The target is a PadR family transcriptional regulator from Thermoprotei. The site is a largely helical surface where a hydrophobic patch is bordered by charged side chains, and the binder is a nanobody. All structures and outcomes here are computed predictions, with no experimental check behind them.

Target sequence: MTLREEPPLRRLKKKTGVECLWIYILAYLKSRDRYPYEIIHIIREKHGFDPGLVLPYVVFKKLEKANYVVSKTIGNRKYYSITDKGRRLLEDGLKYLEELVNSLKEAD

Starting nanobody: QVQLQESGGGLVQPGGSLRLSCAASGDVDTIDAVGWYRQSPGKQRELVATILDDGYTLHVYSVKGRFTISRENAKNAWYLQMNSLKPEDTGVYYCHALWDIFDESWGQGTQVTVSS

Here is the predicted structure of the unmutated complex.
Amino acid sequence: MTLREEPPLRRLKKKTGVECLWIYILAYLKSRDRYPYEIIHIIREKHGFDPGLVLPYVVFKKLEKANYVVSKTIGNRKYYSITDKGRRLLEDGLKYLEELVNSLKEAD
Amino acid sequence: QVQLQESGGGLVQPGGSLRLSCAASGDVDTIDAVGWYRQSPGKQRELVATILDDGYTLHVYSVKGRFTISRENAKNAWYLQMNSLKPEDTGVYYCHALWDIFDESWGQGTQVTVSS
Repeated sequence: MTLREEPPLRRLKKKTGVECLWIYILAYLKSRDRYPYEIIHIIREKHGFDPGLVLPYVVFKKLEKANYVVSKTIGNRKYYSITDKGRRLLEDGLKYLEELVNSLKEAD
Repeated sequence: QVQLQESGGGLVQPGGSLRLSCAASGDVDTIDAVGWYRQSPGKQRELVATILDDGYTLHVYSVKGRFTISRENAKNAWYLQMNSLKPEDTGVYYCHALWDIFDESWGQGTQVTVSS
């Protein structure tokens, strides 16, 4: 049994993980089209949190409604593609995070 | 806020059927998905089935073909039709809503017992 992770850090990981799921989704659509379960699997394996089965589908649909992604059914699977608008949002999000981290590291 | 009221549980024999109901009130226009989770004795709560606001449905493999989730057109009510019930379906069934994307609401749970 481990009691290692402090509550404020646990909250930060939740806020930047499952509660910021859109940035993970866009990041893994950057290089190729994927279906939702594929992205859920990648997040579990590479980022160490479980976004659940329902929330990612809701987030995909919200991203599609805002034209950050589009979908196409191939066979019995719904594939998503990132749009130019989605790529710009991803770039802006990553830039924000990078600038935030650098700023905090240099605080006096 | 979204409030949920569920009903329809009970005791049935293996192979029997039950229909669970969930009614939502409050900020119902913000609901993104409604579904059921169940908690079997000694286990963690697990997803059973959910329906998104556009009608897309998710069912876990163990209930696919036996359970059907649906939404009432008169609105703010959802149903889980459970057919061909097995003893392993025994548990407390909780209605769950995702609303305003990240907010969650839970019902108080209804017991389903499948036993001879």

Numbering runs sequentially along each chain and follows no antibody scheme. At the start, binder L47 (framework), T50, L52, Y56 and L58 (CDR2) and L98 (CDR3) cover target L53, V54, L55, Y57 and V58. Around the edge, binder D32 and I101 meet target K62, binder D54 meets target K61, and binder F102 lies against target E19 and L55. Each round alters the parent, meaning the best design so far, and is compared with it.

## Round 1: L52F

L52F, in CDR2, is predicted to be helpful and is carried forward. Leucine touches target Y57 and V58, and phenylalanine extends that coverage to V54, probably filling the hydrophobic surface more fully. Nearby, binder D54 gains a hydrogen bond to target Y57.

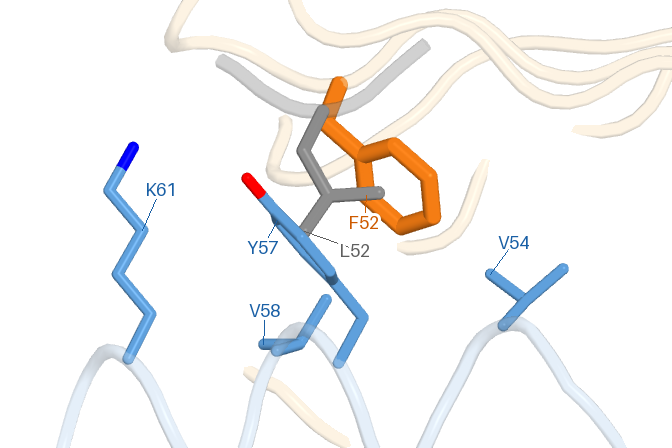
L52F beside target V54, Y57, V58 and K61, with the old side chain gray, the new one orange and target residues blue. Dashes in these pictures mark polar contacts in a single prediction; a bond that most other predictions lack is treated as absent in the text.

## Round 2: F52W and F102R

Combining F52W in CDR2 with F102R in CDR3 ranks far worse. In the parent, F52 covers target V54, Y57 and V58, and F102 meets target E19 and L55. The variant cannot be placed reliably, so contacts do not reveal which change is responsible.

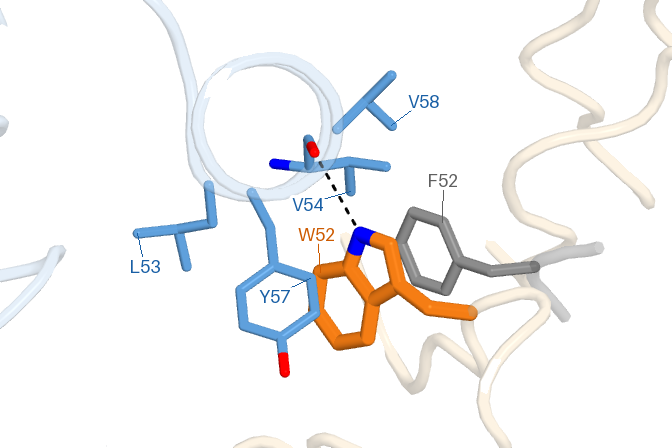
F52W with target L53, V54, Y57 and V58.

## Round 3: D54K

D54K, in CDR2, is a large predicted loss. The parent's aspartate hydrogen-bonds to target Y57 and forms a salt bridge with target K61. No dependable pose emerges for the variant, but a positive charge facing K61 would plausibly turn attraction into repulsion.

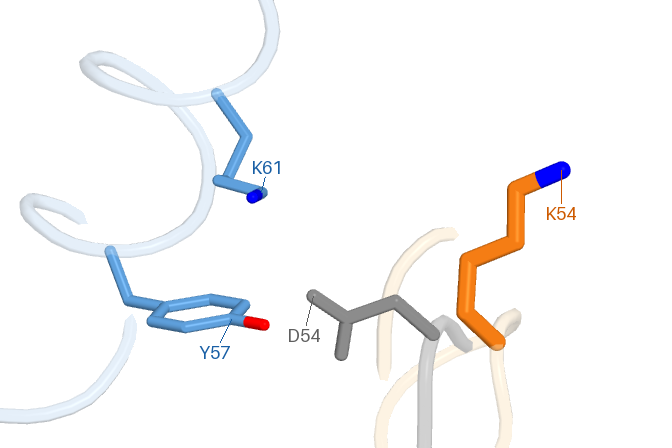
D54K near target Y57 and K61.

## Round 4: I101V and F102I

The CDR3 pair I101V and F102I is favored by the calculation, and both changes enter the parent. Valine keeps the contact with target K62, while isoleucine at 102 keeps target E19 but gives up L55. These contacts do not explain the gain, and neither change can be credited separately.

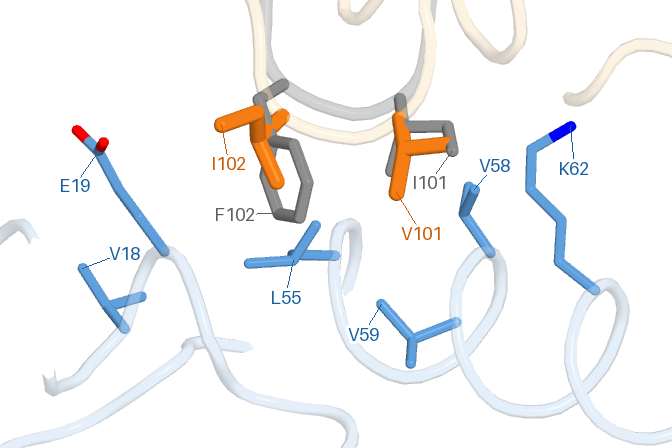
I101V and F102I with target V18, E19, L55, V58, V59 and K62.

## Round 5: A33R and D54I

A33R in CDR1 with D54I in CDR2 is predicted to be very harmful. The variant has no trustworthy pose. Isoleucine cannot reproduce the aspartate's polar bonds to target Y57 and K61, and arginine may fit poorly where the small A33 only grazes target V54.

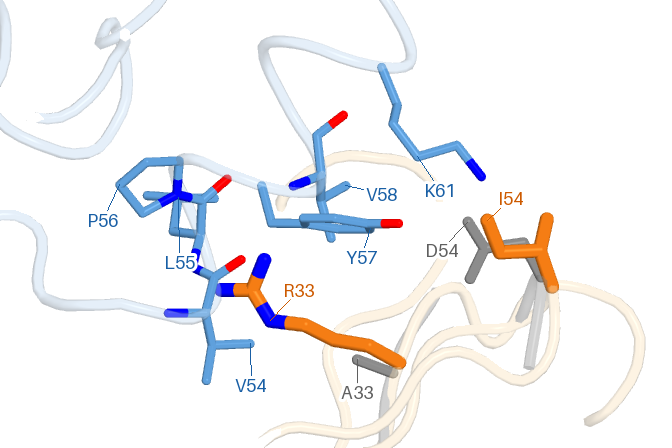
A33R and D54I laid onto the parent's pose, with target V54, L55, P56, Y57, V58 and K61.

## Round 6: Y56D

Y56D, in CDR2, is predicted to be harmless but no improvement, so the parent keeps tyrosine. The ring's contact with target Y57 gives way to a salt bridge with target K61, while binder D54 loses its hydrogen bond to Y57. The gains and losses may roughly cancel.

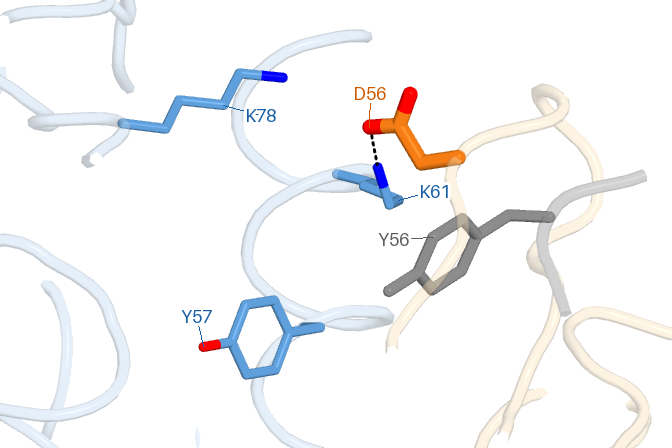
Y56D alongside target Y57, K61 and K78.

## Round 7: D54Y and V101N

D54Y in CDR2 plus V101N in CDR3 is far inferior by the score. Tyrosine still rests against target K61, but without the salt bridge or the hydrogen bond to target Y57. Asparagine loses the valine's contact with target K62 and finds no stable replacement. Either loss could contribute.

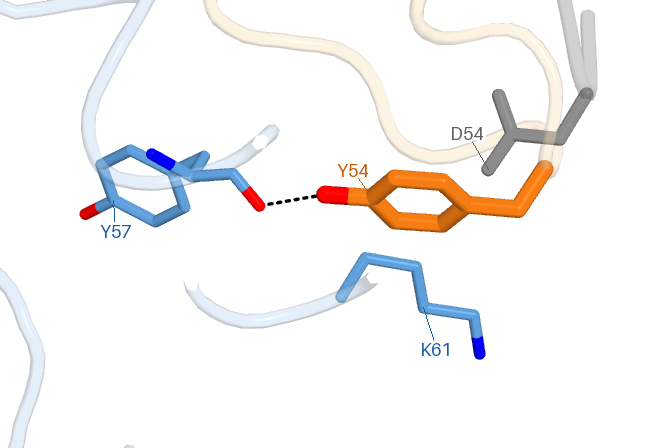
D54Y next to target Y57 and K61.

## Round 8: D54S

D54S alone is strongly disfavored by the calculation. Serine only brushes target Y57 and leaves target K61 without its salt bridge to this CDR2 position. A small polar group is apparently no substitute for the carboxylate, and the penalty here does not require a reversed charge.

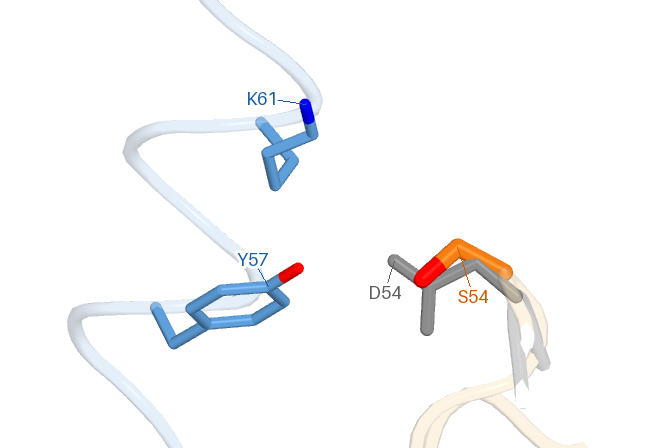
D54S with target Y57 and K61.

## Round 9: V101L

V101L, in CDR3, ranks worse. Leucine retains the contact with target K62 and adds target V59, so the contacts offer no clear explanation. Perhaps the compact, beta-branched valine suits the loop's shape better.

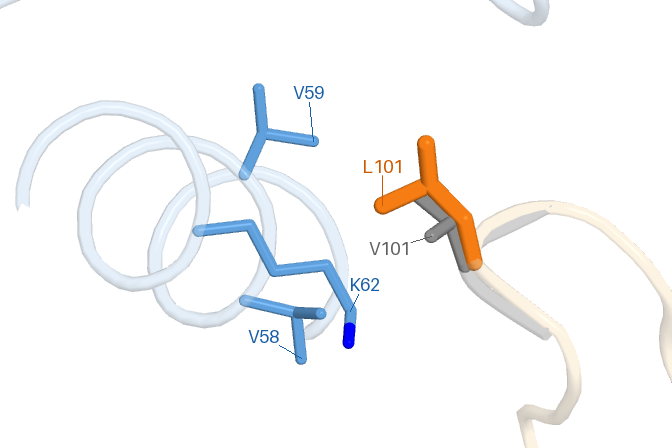
V101L beside target V58, V59 and K62.

## Round 10: I102Y and D103R

I102Y with D103R, both in CDR3, is a predicted gain and becomes the parent. Isoleucine touches only target E19, whereas tyrosine also lies against target L55 and V59. Position 103 makes no lasting target contact as either residue. The broader packing is a plausible cause, although an indirect effect of the charge reversal cannot be excluded.

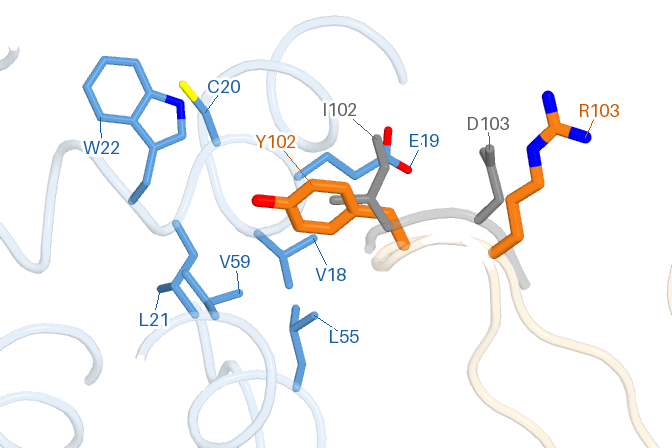
I102Y and D103R with target V18, E19, C20, L21, W22, L55 and V59.

## Round 11: F52L and D54W

The CDR2 combination of F52L and D54W is predicted to be harmful. Position 52 keeps target Y57 but loses V54 and V58. Tryptophan at 54 replaces the aspartate's polar bonds with packing against target V58 and K61, which may partly compensate for them.

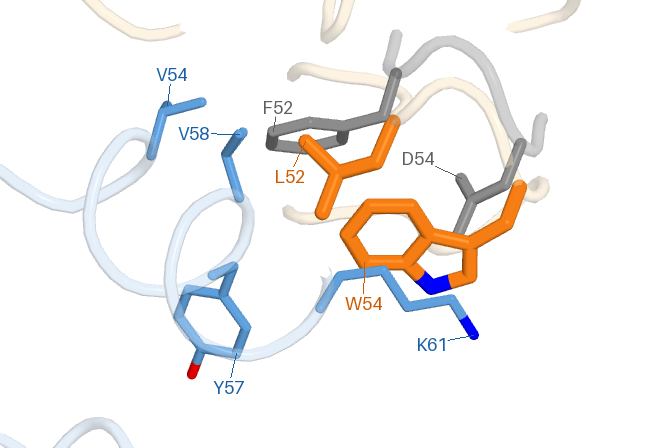
F52L and D54W near target V54, Y57, V58 and K61.

## Round 12: D32I

D32I, in CDR1, is inferior by the score. Isoleucine preserves the contact with target V58 but cannot form the salt bridge to target K62, which suggests that the charge matters. Binder Y102 also loses target V59, and a new salt bridge from binder D53 to target K61 does not rescue the variant.

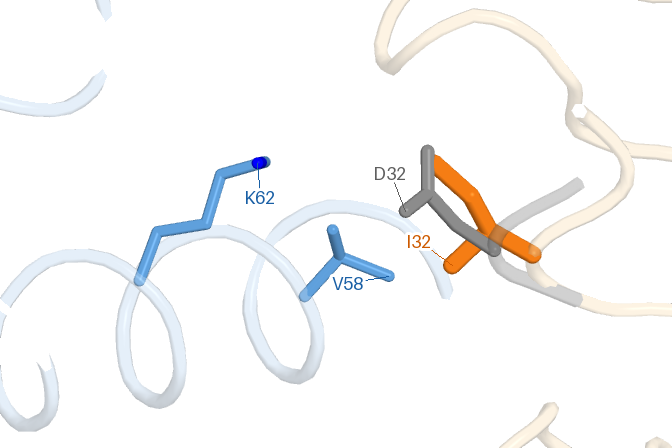
D32I with target V58 and K62.

## Round 13: F52Q

F52Q ranks far worse than the parent. Glutamine touches target Y57 but leaves V54 and V58, and its CDR2 neighbour D54 loses the hydrogen bond to Y57. A flexible amide is probably a poor cover for the target's nonpolar valines.

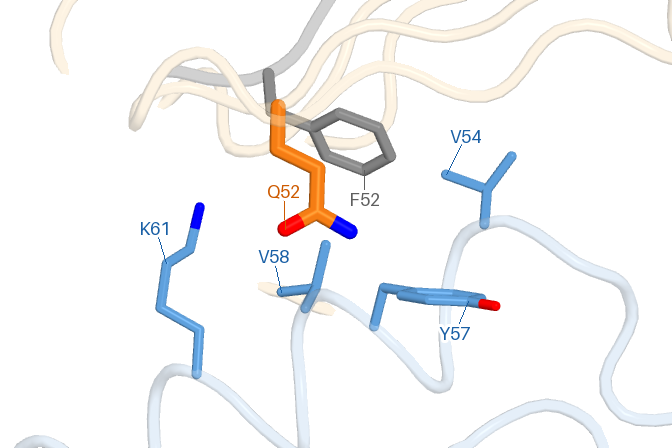
F52Q alongside target V54, Y57, V58 and K61.

## Round 14: D32N and A33I

Changing CDR1 with D32N and A33I gives a large predicted loss. Asparagine removes the charge that pairs with target K62, and isoleucine adds bulk close to target V54. The modelled placement is too uncertain to show what either new side chain does.

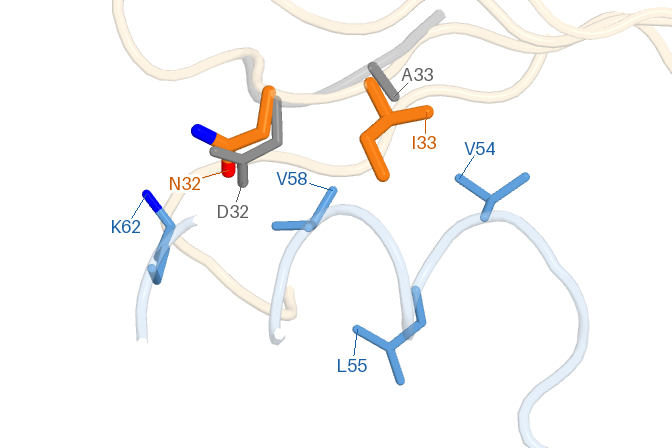
D32N and A33I laid onto the parent's pose, with target V54, L55, V58 and K62.

## Round 15: F52L

F52L by itself is disfavored by the calculation. Leucine reaches target Y57, V58 and K61 but misses V54, and binder D54 loses its hydrogen bond to Y57, mirroring round 1. The drop is broadly like that in round 11, so D54W may have added little harm there.

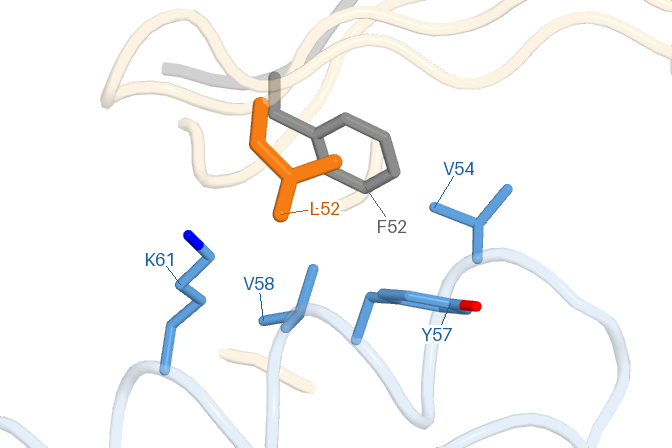
F52L with target V54, Y57, V58 and K61.

## Round 16: F52G and Y56R

F52G with Y56R, both in CDR2, is predicted to be very harmful. Glycine removes the ring covering target V54, Y57 and V58, leaving only a faint contact with Y57. Arginine still lies on target Y57 but brings a positive charge near target K78. Lost packing and repulsion may both play a part.

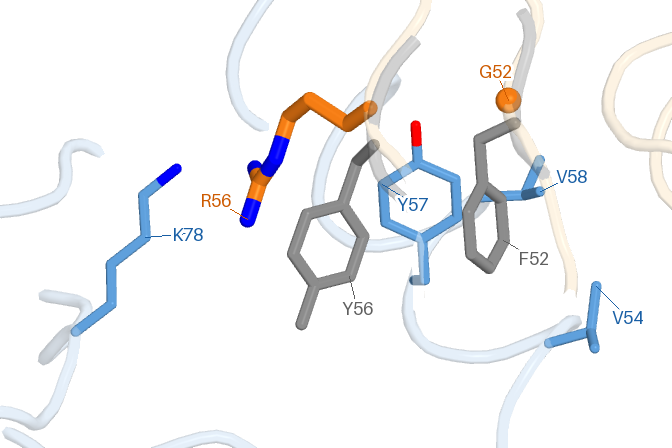
F52G and Y56R beside target V54, Y57, V58 and K78.

## Round 17: Y102N

Y102N, in CDR3, ranks worse, so tyrosine stays. Asparagine remains against target E19 and adds a hydrogen bond to its backbone, but loses target L55 and V59. In this parent, the ring's packing seems to be worth more than the new bond.

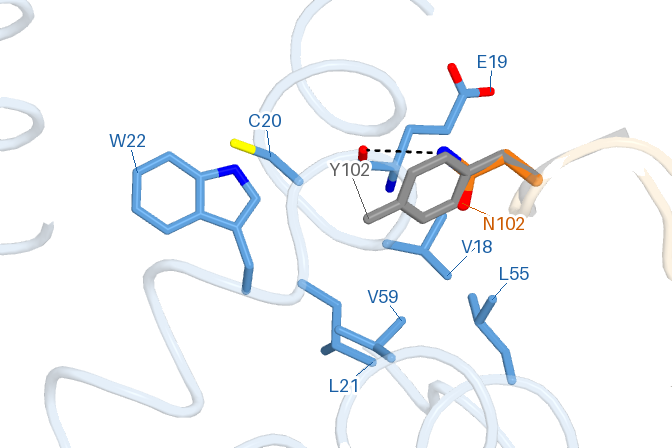
Y102N with target V18, E19, C20, L21, W22, L55 and V59.

## The final design and what the target wants

The best design is the one from round 10, carrying L52F, I101V, F102Y and D103R relative to the start. It ranks far better than the starting nanobody, and its interface is predicted with moderate confidence.

Final nanobody: QVQLQESGGGLVQPGGSLRLSCAASGDVDTIDAVGWYRQSPGKQRELVATIFDDGYTLHVYSVKGRFTISRENAKNAWYLQMNSLKPEDTGVYYCHALWDVYRESWGQGTQVTVSS

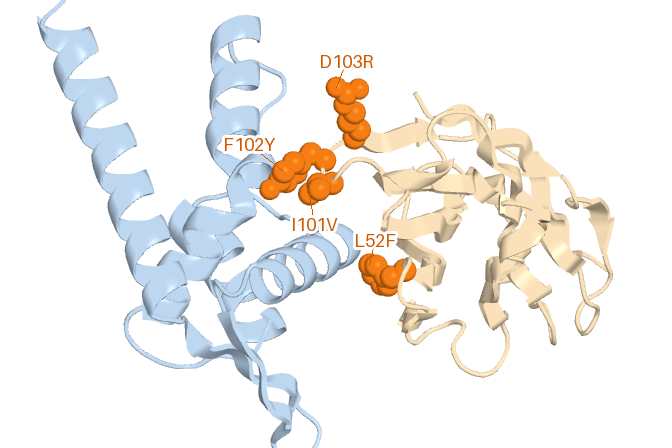
The final complex, with the target pale blue, the binder pale orange and side chains that differ from the start as orange spheres.

The predictions favor a hydrophobic centre with acidic residues at its rim. At binder 52, phenylalanine covers target V54, Y57 and V58 and outranks both leucine and glutamine. Binder D54 pairs with target K61 and hydrogen-bonds to Y57, while binder D32 pairs with target K62. Every variant replacing either aspartate ranks lower. Binder L47, T50, L58 and L98 complete the central packing but are never varied.

In CDR3, the calculation prefers valine to leucine at 101, and at 102 it prefers a tyrosine spanning target E19, L55 and V59 to asparagine. Position 56 accepts tyrosine or aspartate, and the contribution of R103 is unresolved.

The predictions argue against small or polar residues at binder 52, lysine or serine at 54, and removing the charge at 32. Bulk at 33, tryptophan at 52 and arginine at 56 or 102 also warrant caution, although each appears only alongside another change.